# Sequence changes in a minibinder against chemotaxis protein CheW

The target is chemotaxis protein CheW from Aureliella helgolandensis.

Target sequence: MQEHTVQLVTFELGAATLALDISAVQEISRNSQLTKVPHAPKYVRGIANLRGDVVTILNLHSHLGILANPATKESRILIIKDASETVGLWVDRVSDILPVQVRDLSPPPNNLQGISRTYVQGVFQANGKLILKIDLQNLLNCCHNHSPPAAALCL

Starting binder sequence: HSVELRNVRVFIKDSSGDIYSRLRTALVMPIGDYLRLLVFNVFDDEPQEIIIDKKTGRTIYKDKDGNEYELVILVD

Structure prediction before any mutation:
Amino acid sequence: MQEHTVQLVTFELGAATLALDISAVQEISRNSQLTKVPHAPKYVRGIANLRGDVVTILNLHSHLGILANPATKESRILIIKDASETVGLWVDRVSDILPVQVRDLSPPPNNLQGISRTYVQGVFQANGKLILKIDLQNLLNCCHNHSPPAAALCL
Amino acid sequence: HSVELRNVRVFIKDSSGDIYSRLRTALVMPIGDYLRLLVFNVFDDEPQEIIIDKKTGRTIYKDKDGNEYELVILVD
């Protein structure tokens, strides 16, 4: 009997490829207009109104030491929900939806591309790339416990 | 045979590799290890009958023009 398979949405931030469990992804949005938030931390890209709800849109490029890119036609927002929290992640591209065997996930190495190991649940290879499965609970707990913190303190 | 009206998240990968999603309502009919779904307005105005494996939610959908889409459907 085949064991556990998880379905992951893979996405790109610069040259890095990351993944989240599809069950946490509420929708994949295109071409959203964002309202800038004065004096917000740099990881807050803006806010959006999604069907009457105000959703904070985050970018994680600074966590990887990469400058945030301007929007392109490939840019997407992943609307993420865990328990009662909803946020958006601005990503440069959504690249795949992959079934992955849990046994193929390895612990994160010490030398990740500037991202803290505390936000990486595991790593795997697909399509010739190393893909980082994000620990969504840890990411959202950081944002939940404080006004938008300096993300460097949480990472 | 109960028929339930449920919210569904339809994740779509088209033949060009573009990935997007639709939030829809579907009539859901459990049949053994499968769910039979009648989903409105995924690709056109007509209802689409889609059968998915309960465990994976995955299927391949072919439209009337023969285009293939990889679907992952989550029933909320």

All structures and changes in binding described here are computational predictions, not experimental observations.

## R to H at position 9, F to I at 11, L to F at 74

Modelling of R to H at position 9, F to I at position 11 and L to F at position 74 places the candidate far below the running best, the starting binder. Originally, binder R9 hydrogen-bonds to the backbone of target S23 and V25 and rests against Q26. Binder F11 packs against target I22, V25, I28 and I97, and binder L74 also meets I22. Shorter side chains at 9 and 11 may fail to reach these partners, but the candidate yields no reliable complex to show this.

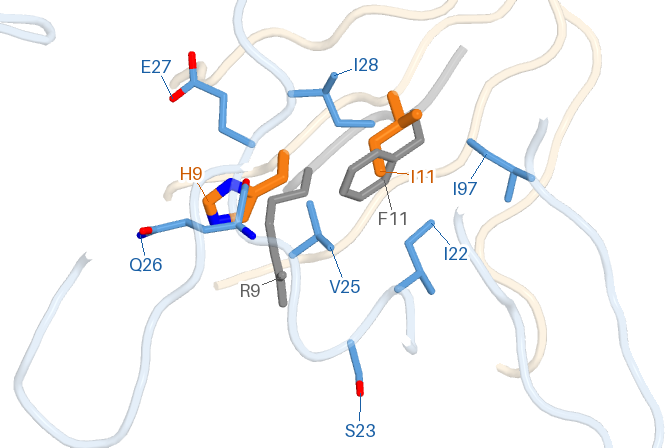
F to I at position 11 and R to H at position 9 near target I22, S23, V25 and I28, with old side chains gray, new ones orange and target residues blue. These views use one predicted model apiece and draw its polar contacts as dashes; a bond that most other predictions lack is treated as absent in the text.

## I to K at position 19, V to I at 72, L to A at 74

The binder receives I to K at position 19, V to I at position 72 and L to A at position 74, and predicted binding declines steeply. Binder I19 lies along target V94, S95, D96 and I97, while binder V72 and L74 cover target I22. The new binding mode is uncertain. Partly buried charge at 19 and lost nonpolar surface at 74 are both possible causes.

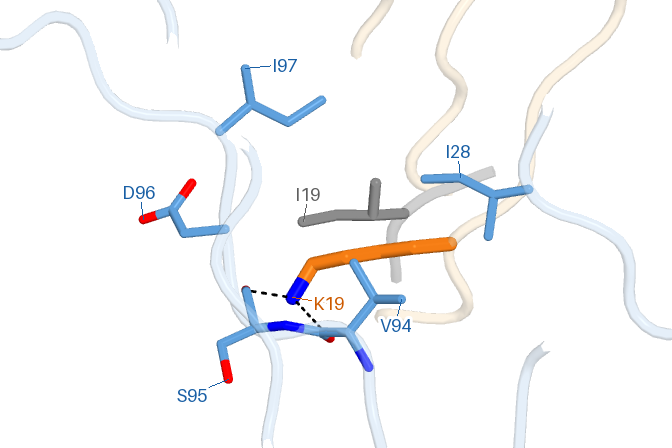
I to K at position 19 beside target V94 through I97.

## L to R at position 23, N to D at 41, K to R at 62

If the binder takes on L to R at position 23, N to D at position 41 and K to R at position 62, its predicted engagement with the target is enhanced. Binder L23 only grazes target Q26, E27 and R51. The arginine packs against E27 and R51 and forms a salt bridge with E27, although R51 shares its positive charge. Positions 41 and 62 make no persistent contact. The salt bridge may help, but its effect is not isolated. This candidate becomes the running best.

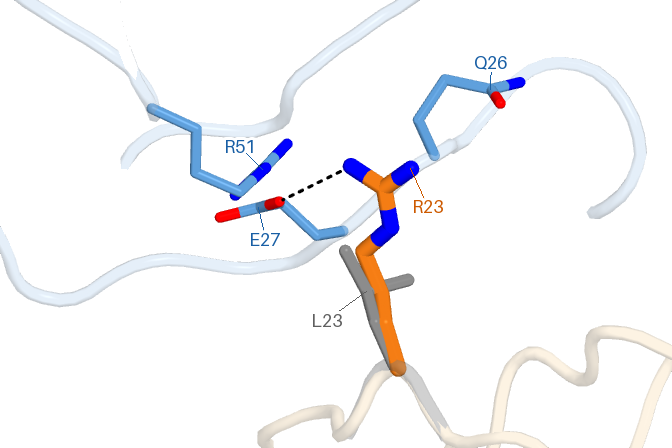
L to R at position 23 beside target Q26, E27 and R51.

## R to M at position 9, I to R at 19, R to A at 23

Introduced into the running best, R to M at position 9, I to R at position 19 and R to A at position 23 produce a large loss in predicted binding. No dependable complex emerges. Methionine cannot donate the side-chain hydrogen bonds of binder R9, arginine brings charge to the packing site of binder I19, and alanine cannot pair with target E27. Any of these could contribute.

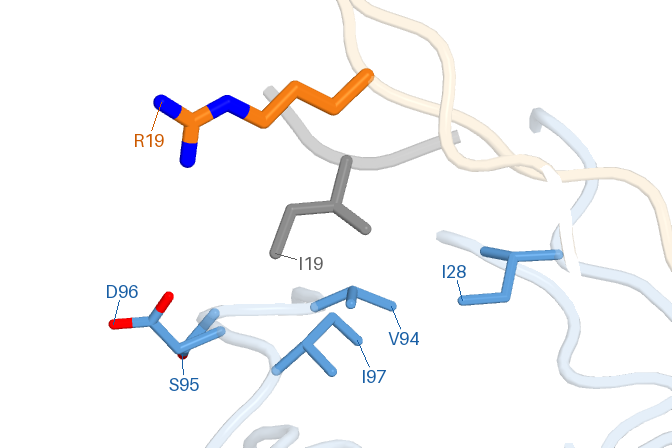
I to R at position 19 near target I28 and V94 through I97.

## T to K at position 25

Modelling of T to K at position 25 places it about level with the running best. Neither side chain on this binder strand keeps contact with the target, so the added charge has no evident partner. T25 stays.

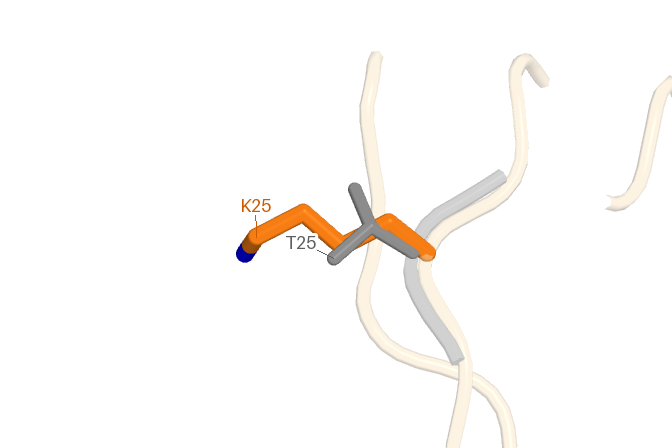
T to K at position 25, with no target residue close enough to draw.

## Y to F at position 20

The binder receives Y to F at position 20, and predicted binding is essentially unchanged. Binder Y20 brushes target I28 and R30, whereas phenylalanine brushes only I28. Elsewhere, binder R58 stops packing against target P99. The hydroxyl appears to contribute little, and the change is not kept.

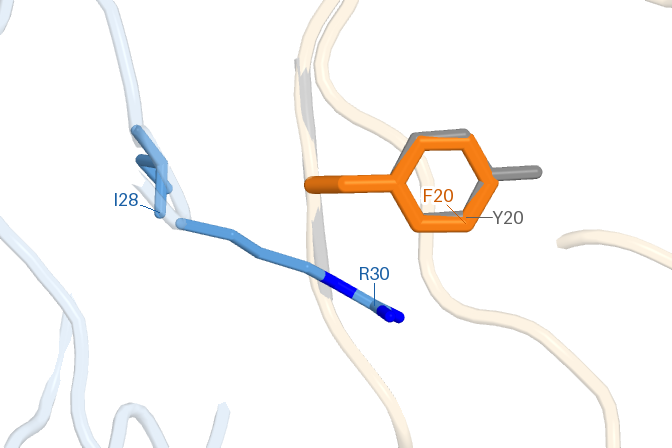
Y to F at position 20 beside target I28 and R30.

## I to M at position 19

If the binder takes on I to M at position 19, its engagement with the target will likely be preserved. Methionine keeps the packing against target V94, D96 and I97, loses S95, and hydrogen-bonds through its backbone to target R76. Binder Y20 gains contact with target R30, and binder S21 forms a backbone-to-backbone hydrogen bond with target I28, but binder E70 approaches the similarly charged target D96. The site appears to accept another nonpolar side chain of comparable size. I19 stays.

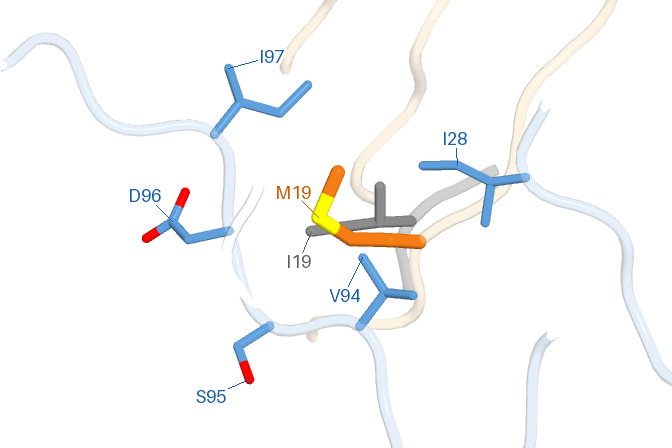
I to M at position 19 beside target V94 through I97.

## F to Y at position 11

Introduced into the running best, F to Y at position 11 produces a loss in predicted binding. Here binder F11 packs against target I22, V25 and I28. Tyrosine packs against I22, I28 and I97 and hydrogen-bonds to the V25 backbone. That bond may not repay the cost of placing a hydroxyl among nonpolar side chains.

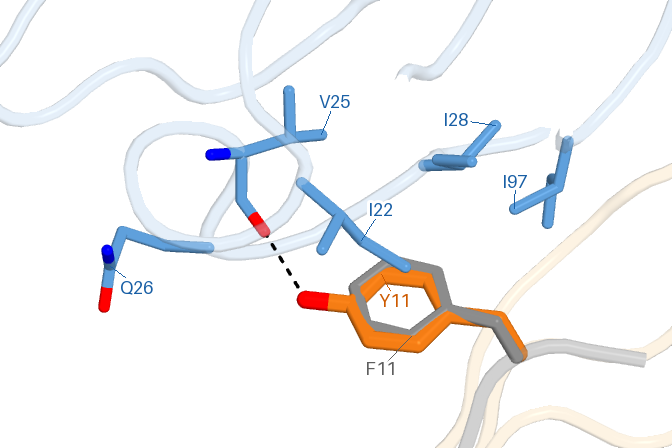
F to Y at position 11 among target I22, V25, I28 and I97.

## L to E at position 5

Modelling of L to E at position 5 places it above the running best. Neither residue, on the binder's first strand, holds a contact with the target, so the interface does not explain the gain. E5 is carried forward.

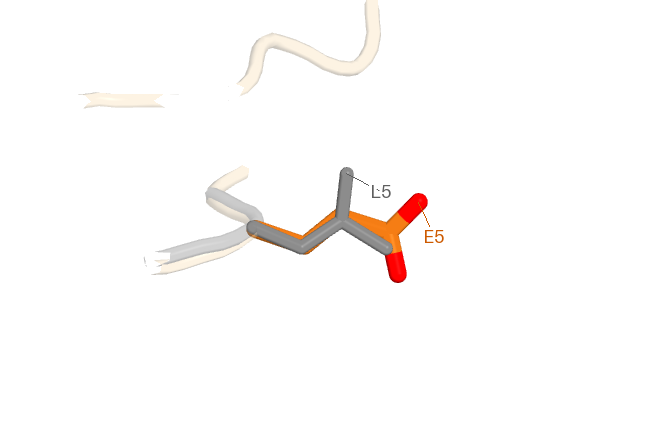
L to E at position 5, with no target residue within drawing range.

## R to L at position 58

The binder receives R to L at position 58, and predicted binding declines. Binder R58 hydrogen-bonds to target Q7 and packs against Q7 and P99. Leucine sustains none of these contacts, which suggests that the site needs arginine's reach, its polar tip or both.

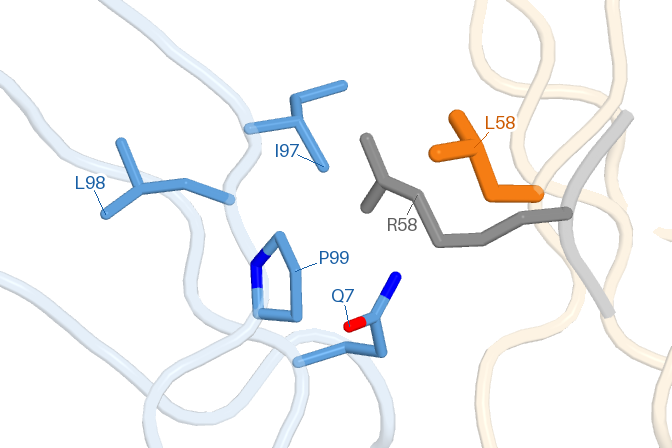
R to L at position 58 near target Q7, I97, L98 and P99.

## S to P at position 2, R to L at 23, R to K at 62

If the binder takes on S to P at position 2, R to L at position 23 and R to K at position 62, its engagement will likely be preserved. Leucine gives up the salt bridge to target E27 and again only skims Q26, E27 and R51. Positions 2 and 62 have no lasting target contact. The salt bridge thus appears dispensable in this background, which weakens it as an explanation for the earlier gain. None of these changes is kept.

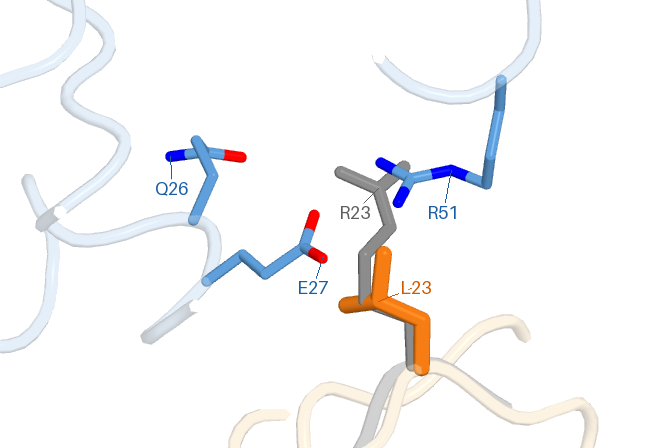
R to L at position 23 beside target Q26, E27 and R51.

## D to N at position 18, S to N at 21, L to A at 74

Introduced into the running best, D to N at position 18, S to N at position 21 and L to A at position 74 produce a large loss in predicted binding. Neutral N18 forfeits the salt bridges to target R30 and R76, and A74 scarcely reaches target I22. Binder N21 keeps the serine's hydrogen bond to the target I28 backbone, adds one to the Q26 backbone and packs against E27.

Elsewhere, binder R9 gains a hydrogen bond to the target I22 backbone and binder V72 meets target Q7, while binder R23 loses its packing on target R51. The lost charge pairing and nonpolar cover plausibly outweigh the additions, although the changes cannot be separated.

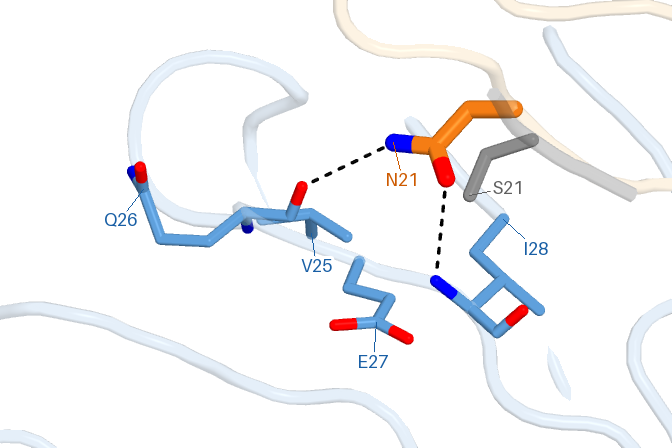
S to N at position 21 beside target V25 through I28.

## Y to N at position 34, D to N at 41, V to I at 75

Modelling of Y to N at position 34, D to N at position 41 and V to I at position 75 places the candidate below the running best. None of these binder positions engages the target consistently, before or after, so the contacts leave the decline unexplained.

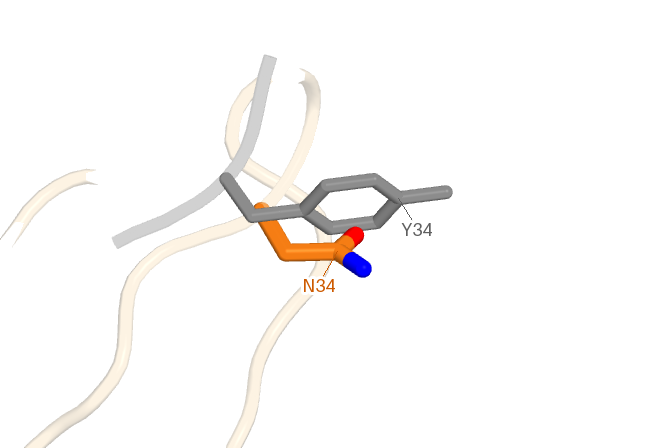
Y to N at position 34, with no target residue near enough to show.

## Y to F at position 20

The binder, now carrying E5, again receives Y to F at position 20, and predicted binding holds steady. Neither ring keeps a target contact in this comparison, and neighbouring binder I19 loses its packing against target S95. Y20 stays.

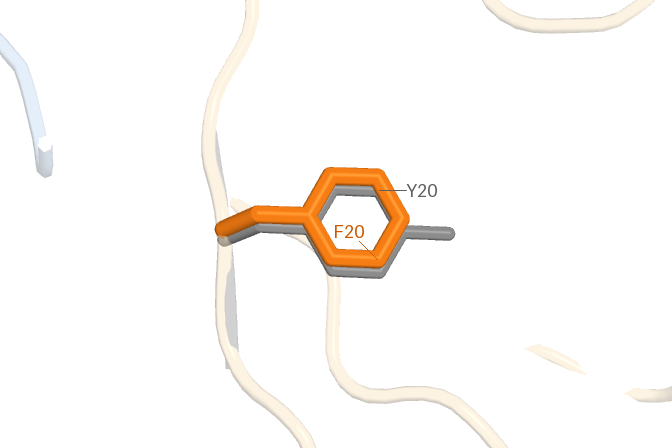
Y to F at position 20, with no target residue close enough to draw.

## R to E at position 9, K to R at 13, S to Y at 21

If the binder takes on R to E at position 9, K to R at position 13 and S to Y at position 21, its engagement will likely be severely impaired. Glutamate cannot replace binder R9 as a donor to the target S23 and V25 backbone, and tyrosine may crowd the site where binder S21 meets the target I28 backbone. Arginine at least keeps the charge with which binder K13 pairs with target D96. Without a trustworthy complex, these readings remain tentative.

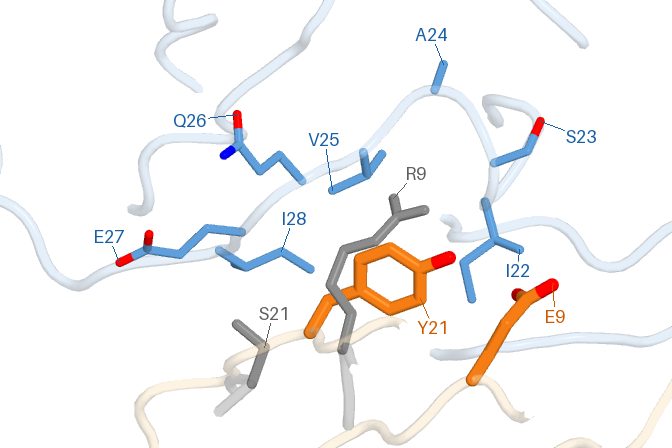
S to Y at position 21 and R to E at position 9 along target I22 through I28.

## L to K at position 27, Y to N at 34, V to I at 75

Introduced into the running best, L to K at position 27, Y to N at position 34 and V to I at position 75 produce a gain in predicted binding. No stable target contact at these positions accounts for it. The changes at 34 and 75 also appear in the earlier candidate that declines, so the contrast points to adding binder K27, retaining binder D41 or both. All three changes are carried forward.

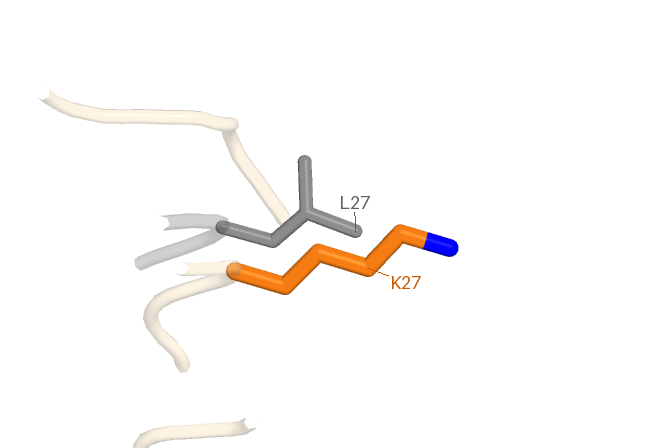
L to K at position 27, with no target residue within drawing range.

## Y to F at position 20

Modelling of Y to F at position 20 in this new background places it about level with the running best. Both rings touch target I28 only lightly, again suggesting that the hydroxyl matters little. The binder keeps Y20.

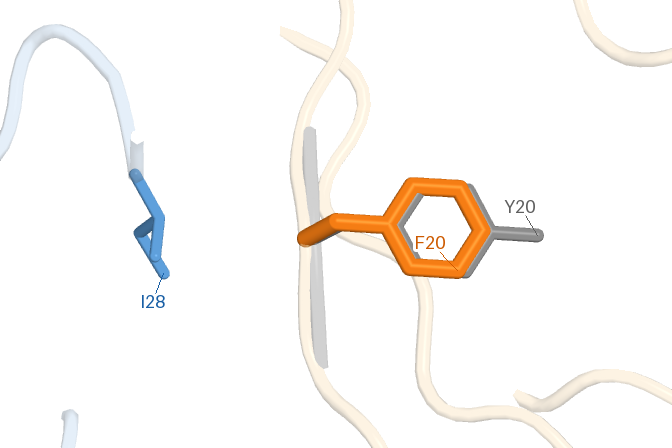
Y to F at position 20 beside target I28.

## V to L at position 8, D to E at 33, I to T at 60

The binder receives V to L at position 8, D to E at position 33 and I to T at position 60, with no appreciable change in predicted binding. Positions 8 and 60 lie in strands and 33 in a loop, all without regular target contact in either form. The running best stands.

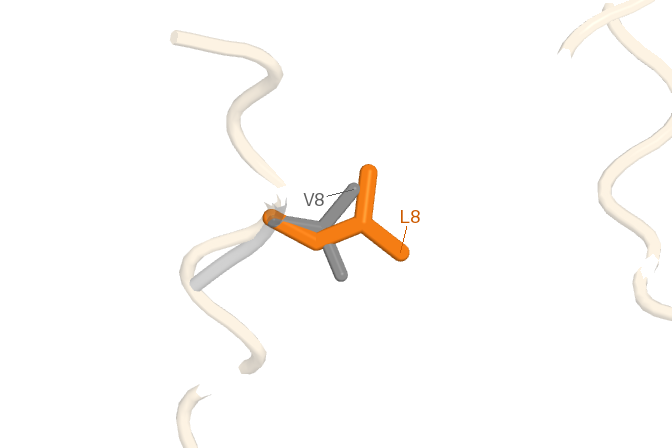
V to L at position 8, with no target residue near enough to show.

## The resulting design and the target's preferences

The overall best design carries E5, R23, K27, N34, D41, R62 and I75. It is predicted to bind far better than the starting binder, and its interface is modelled with confidence.

Final binder sequence: HSVEERNVRVFIKDSSGDIYSRRRTAKVMPIGDNLRLLVFDVFDDEPQEIIIDKKTGRTIYRDKDGNEYELVILID

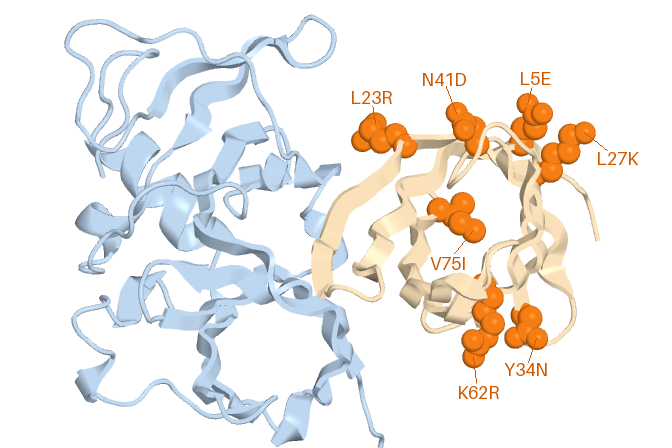
The whole final complex, with the target pale blue, the binder pale orange and side chains that differ from the start as orange spheres.

Among the retained changes, only R23 contacts the target. In the final model it hydrogen-bonds to the target Q26 backbone and lies against R51, without the E27 salt bridge. Much of the predicted gain may therefore arise indirectly, through the binder's fold or overall charge.

The predictions favor keeping the original nonpolar contacts: phenylalanine at binder position 11 against target I22, V25, I28 and I97, isoleucine or methionine at 19 along target V94 through I97, and V72 and L74 over target I22. Around these, they favor long hydrogen-bond donors at 9, for the target S23 and V25 backbone, and at 58, for target Q7 and, in the final model, the I97 backbone. The favored design also pairs binder K13 with target D96 and binder D18 with target R30 and R76. Its small polar S21 bonds to the target I28 backbone, and the backbone of its T56 bonds to target Q7. Binder positions 20, 23 and 25 tolerate some variation.

The clearest changes to avoid are tyrosine at 11 and leucine at 58, each predicted to weaken binding on its own. The predictions also disfavor replacing R9, placing positive charge at 19, neutralizing D18, enlarging S21 and shrinking L74, although that evidence comes only from combined changes.